# Designing a nanobody against a Vibrio zinc finger protein

A surface of helices and cysteine-rich loops poses a mixed chemical problem: a binder must cover nonpolar groups while accommodating nearby charges and replacing the water around exposed backbone. The target here, a DksA/TraR C4-type zinc finger domain-containing protein from Vibrio, presents such a site.

Target sequence: MKHLARIEVAISEKKESLKSLEEKYKSLDINDCTDQLDRSQVNEERDRIQALINQKNASLIQCERVKVFLSSNPDFDDCCLECGEELNLNRLEKFPEKLRCIDCEK

Starting nanobody: QVQLVESGGGMVQPGGSLRLSCAASGFPISSYWMSWVRRAPGKGPEWVSTIRPRRGSTNYADSVKGRFTISRDNAKNTLYLQMNSLKPEDTALYYCAALDPDTLEYHWGQGTQVTVSS

All structures and outcomes here are computed, and none comes from a binding measurement. Residues are numbered sequentially along each chain, without an antibody scheme. Every mutation is made in the nanobody's working design, meaning the best version so far.

## 1. N59H

What does N59H, in CDR2, do to the strength of the modelled complex?

Prediction: It weakens it. Neither the starting design nor this variant can be placed reliably on the target, so contacts cannot explain why.

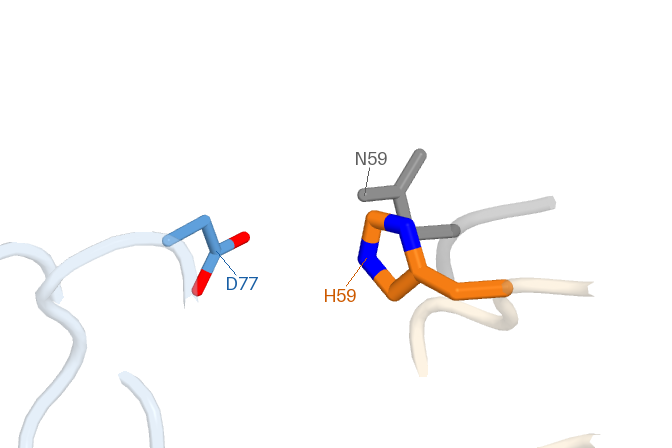
N59H near target D77, with the old side chain gray, the new one orange and target residues blue. Each close-up shows one of several predicted models, with close polar atoms joined by dashes; the text counts only contacts that most of the models share.

## 2. P53S and L99I

Would a variant with P53S in CDR2 and L99I in CDR3 be expected to bind less well than the working design?

Prediction: Yes, less well. Serine frees the backbone and isoleucine moves a branch closer to it, but the binding position is uncertain before and after, leaving the cause unknown.

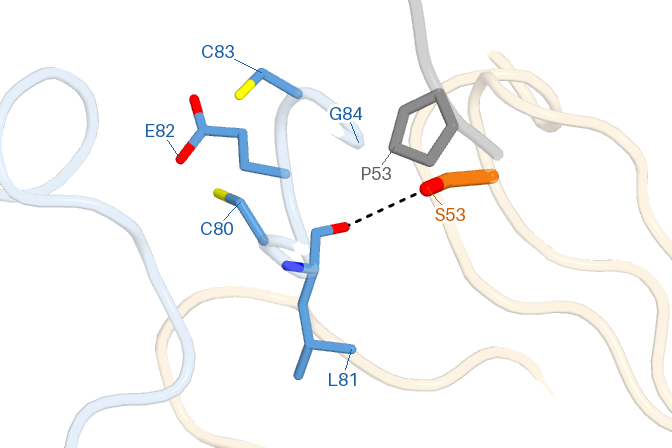
P53S beside target residues C80 to G84.

## 3. N59I and L104S

Do N59I in CDR2 and L104S in CDR3 sacrifice predicted binding strength?

Prediction: Yes, strength is sacrificed. One position turns nonpolar and the other polar, with no dependable contacts to compare. The starting sequence remains the working design.

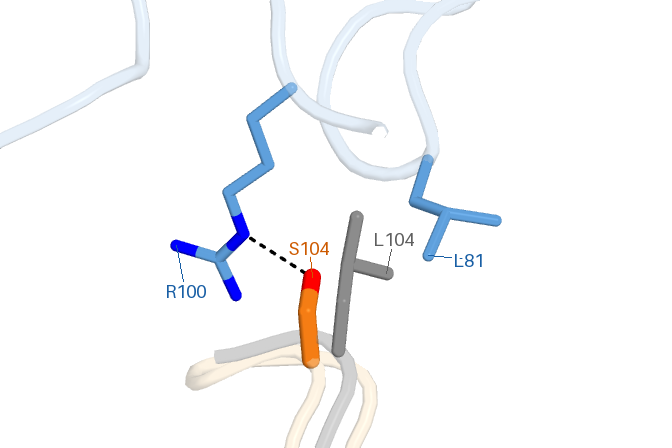
L104S near target L81 and R100, with the old binder laid onto the new pose.

## 4. R52Y and D102R

What do R52Y in CDR2 and D102R in CDR3 do to the modelled complex?

Prediction: They strengthen it, and both are carried forward. The previously unsettled nanobody now takes a defined position. Its Y52 rests against target L81 and G84, a loop surface that plausibly suits a flat ring. Its R102 hydrogen-bonds through the backbone to target Q62 and lies against target R100, despite their shared positive charge. Neither mutation can be credited alone.

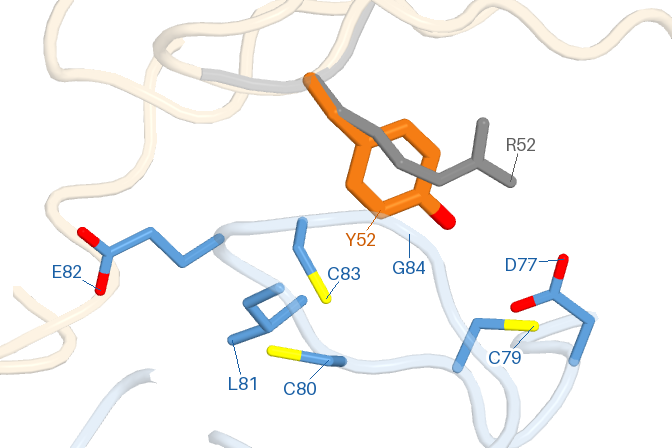
R52Y near target D77 and C79 to G84, with the old binder laid onto the new pose.

## 5. P101Q

Would the CDR3 variant P101Q be expected to bind less well than the working design?

Prediction: Yes, far less well. Binder P101 nestles against target L81, E82 and R100, whereas with glutamine the nanobody has no reliable placement. Proline probably supplies both a compact nonpolar surface and a restraint on loop shape.

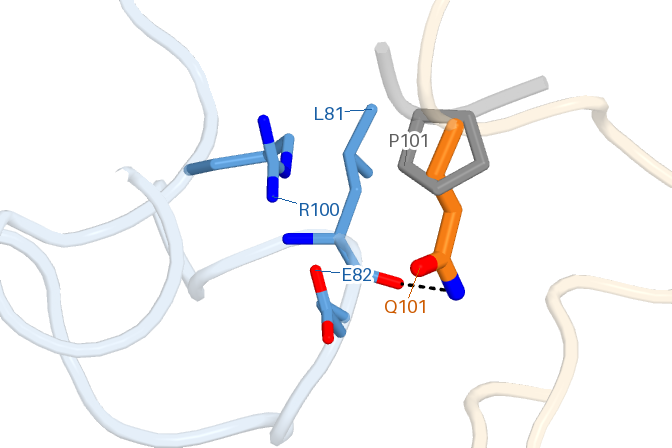
P101Q beside target L81, E82 and R100.

## 6. R55G and Y106Q

Do R55G in CDR2 and Y106Q in CDR3 sacrifice predicted binding strength?

Prediction: No, strength improves, and both join the working design. Glycine gives up the arginine's salt bridge to target E85 and its hydrogen bond to the target C83 backbone. Glutamine keeps the tyrosine's hydrogen bond to target N73 but loses contact with F69 and S72.

Meanwhile, binder R54 gains a backbone-to-backbone hydrogen bond with target E82 and settles against C83 and C104. Glycine may let its neighbor fit more closely, though the mutations are not tested separately.

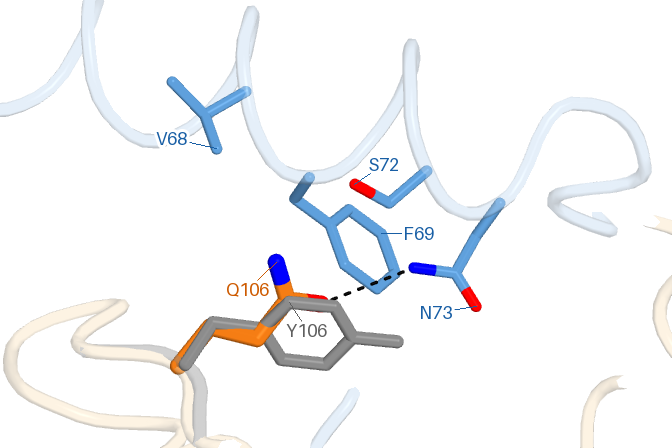
Y106Q beside target V68, F69, S72 and N73.

## 7. Y52R and R54Y

What do Y52R and R54Y, both in CDR2, do to the modelled complex?

Prediction: They weaken it. In the working design, Y52 hydrogen-bonds to target D77 and covers C80, L81, C83 and G84; arginine offers only a salt bridge to D77. Binder Y54 merely grazes target E82, losing the backbone bond and cysteine contacts of R54. The nanobody shifts, and new contacts with target L81 and R65 apparently fail to compensate.

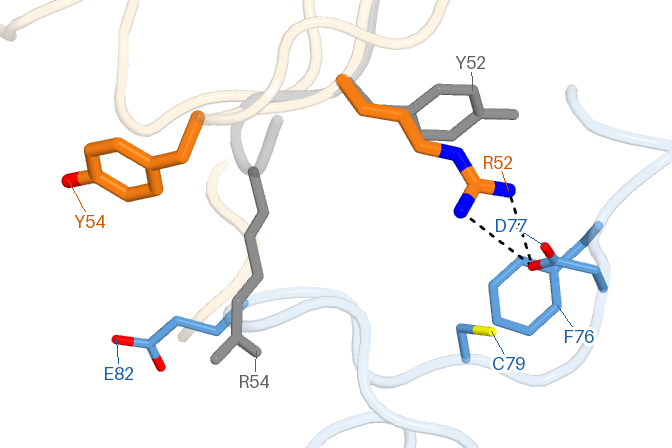
Y52R and R54Y near target F76, D77, C79 and E82, with the old binder laid onto the new pose.

## 8. S57T and T103R

Would a variant with S57T in CDR2 and T103R in CDR3 be expected to bind less well?

Prediction: No, about as well, and the working design stays. Hydrogen bonds from binder S57 to the target C83 backbone and from binder Y52 to target D77 disappear. Binder position 103 still bonds to target R65 through its own backbone, which may explain why it accepts a different side chain.

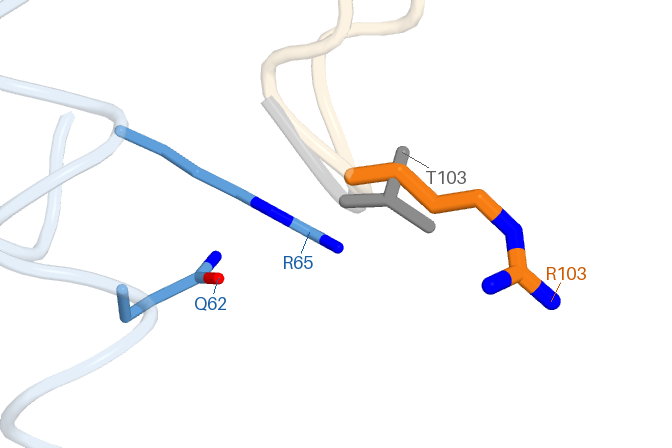
T103R beside target Q62 and R65.

## 9. W33E and Q106E

Do W33E in CDR1 and Q106E in CDR3 sacrifice predicted binding strength?

Prediction: Yes, a great deal. Binder W33 had touched target F69 and L81, and binder Q106 had hydrogen-bonded to target N73; the variant has no clear binding position. Added negative charge may be unwelcome near a target loop carrying D77 and E82.

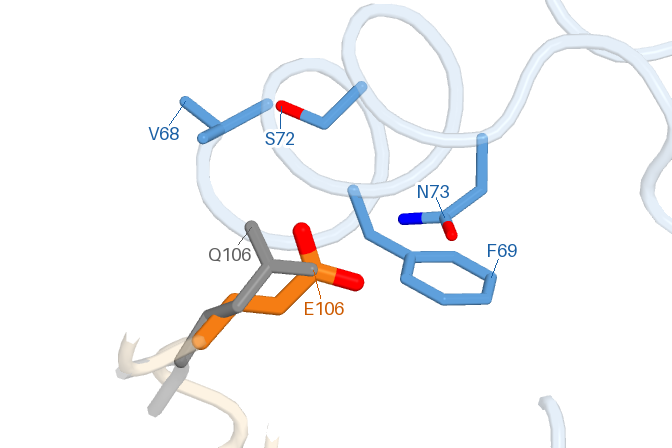
Q106E near target V68, F69, S72 and N73, with the variant laid onto the earlier design's pose.

## 10. R102K

What does R102K, in CDR3, do to the strength of the modelled complex?

Prediction: Nothing notable, so arginine stays. Lysine lies against target R100, preserving the close approach of like charges. Either long, positive side chain seems acceptable here.

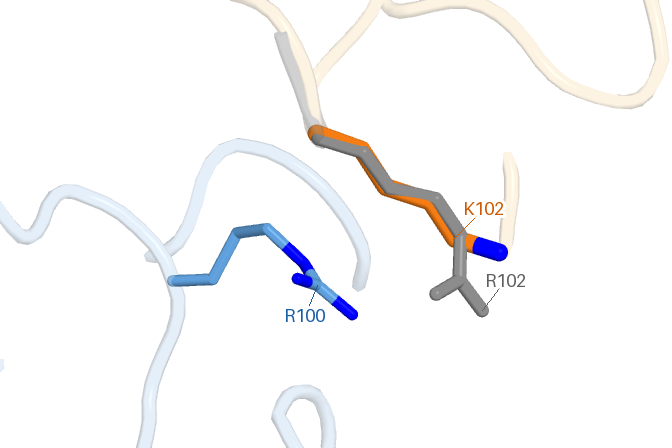
R102K beside target R100.

## 11. P53H and R102S

Would a variant with P53H in CDR2 and R102S in CDR3 be expected to bind less well?

Prediction: Yes, far less well. Binder P53 had rested on target E82, with binder R102 near target R100, and now the whole placement is uncertain. Removing a like-charge pairing might seem helpful, but losing proline's rigidity, arginine's reach or both may cost more.

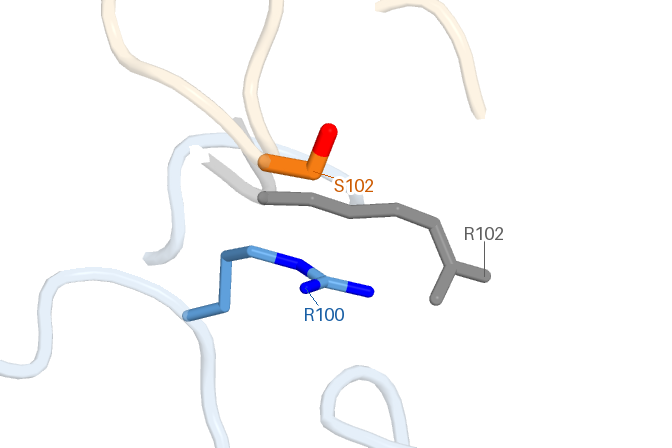
R102S beside target R100.

## 12. Y52D and P53R

Do Y52D and P53R, neighbors in CDR2, sacrifice predicted binding strength?

Prediction: Yes, severely. The original pair covers target C80 through G84, while the variant finds no convincing fit. Aspartate replaces a broad ring with a charge that target D77 may repel, and arginine removes proline's backbone restraint. Either could be responsible.

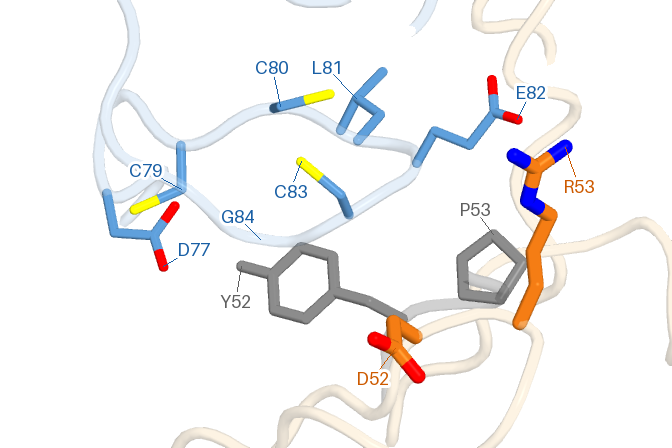
Y52D and P53R near target D77 and C79 to G84, with the variant laid onto the earlier design's pose.

## 13. L99F and E105Q

What do L99F and E105Q, both in CDR3, do to the modelled complex?

Prediction: They weaken it. Binder L99 touches target F69 and L81, but phenylalanine keeps only F69. Binder position 105 just brushes target R65 either way. Hydrogen bonds to target D77 and N73 also vanish, suggesting that the larger ring disturbs the fit, although E105Q may contribute.

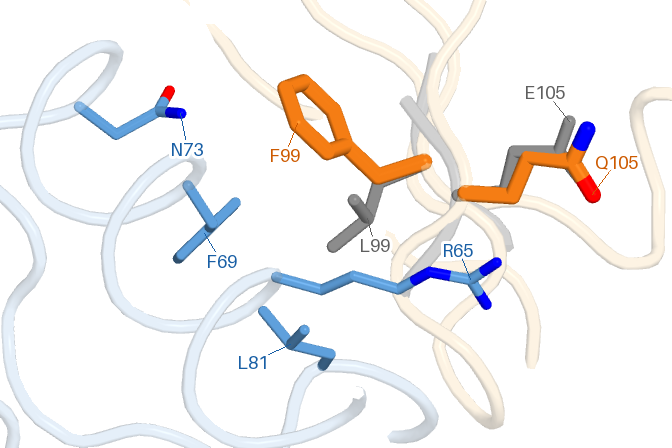
L99F and E105Q near target R65, F69, N73 and L81.

## 14. N59F and L104N

Would a variant with N59F in CDR2 and L104N in CDR3 be expected to bind less well?

Prediction: Yes, less well. Binder N104 keeps leucine's contacts with target R65 and V66, adding hydrogen bonds to Q62 and the E97 backbone. However, binder positions 59 and 52 lose their bonds to target D77, and binder S57 loses its bond to target C83. The new polar contacts may not repay those losses and the cost of shedding water.

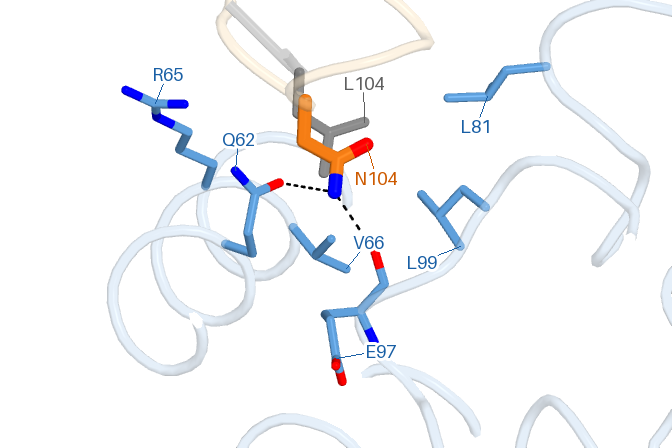
L104N near target Q62, R65, V66, L81, E97 and L99.

## 15. W33K

Does W33K, in CDR1, sacrifice predicted binding strength?

Prediction: No, strength improves, and the mutation is carried forward. Tryptophan had leaned on target F69 and L81, whereas lysine only skims L81. Elsewhere, binder R54 gains a hydrogen bond to the target D103 backbone, and binder T103 and L104 settle against target R65 and F69, respectively. Contacts with target D75 and D77 are lost. The benefit seems indirect, perhaps because removing the bulky ring lets other loops sit better.

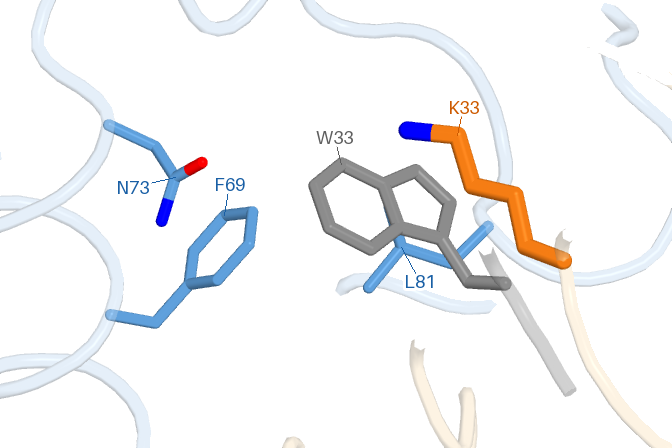
W33K near target F69, N73 and L81.

## 16. Y52H and P101Q

What do Y52H in CDR2 and P101Q in CDR3 do to the modelled complex?

Prediction: They weaken it greatly. Histidine keeps tyrosine's contacts with target E82, C83 and G84 but loses L81, which binder K33 now meets more fully. Glutamine touches the same residues as proline. These small changes do not explain so large a drop, though P101Q was also very damaging alone.

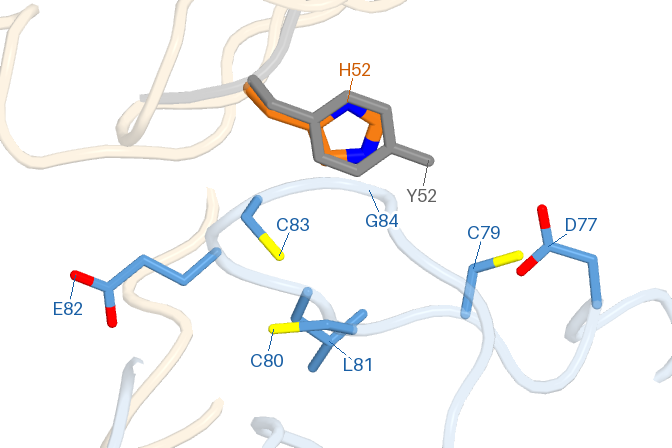
Y52H near target D77 and C79 to G84.

## What this target wants from a binder

The best design overall is variant 15, carrying W33K, R52Y, R55G, D102R and Y106Q. It is predicted to bind far better than the start, with moderate confidence in the interface.

Final sequence: QVQLVESGGGMVQPGGSLRLSCAASGFPISSYKMSWVRRAPGKGPEWVSTIYPRGGSTNYADSVKGRFTISRDNAKNTLYLQMNSLKPEDTALYYCAALDPRTLEQHWGQGTQVTVSS

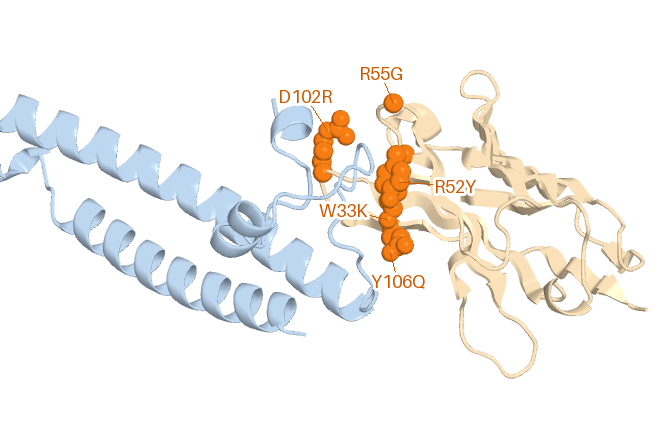
The final complex, with the target pale blue, the binder pale orange and side chains that differ from the start as orange spheres.

The predictions favor close coverage of the target's L81 to G84 loop. In the binder's CDR2, that means a broad aromatic Y52, a rigid P53, and R54 and S57 hydrogen-bonding to target backbone, with a small glycine at 55. Most of these preferences are inferred from paired mutations.

In CDR3, they favor proline at 101, against target L81, E82 and R100, and nonpolar leucines at 99 and 104, which together cover target R65, V66, F69 and L81. Binder position 102 accepts arginine or lysine, and 103 appears tolerant. In CDR1, lysine at 33 is preferred to tryptophan.

The modelled results argue against replacing either interface proline, substituting those leucines or introducing acidic side chains at binder positions 33, 52 and 106. They also caution against gaining a salt bridge or hydrogen bond at the expense of the fit along the target loop.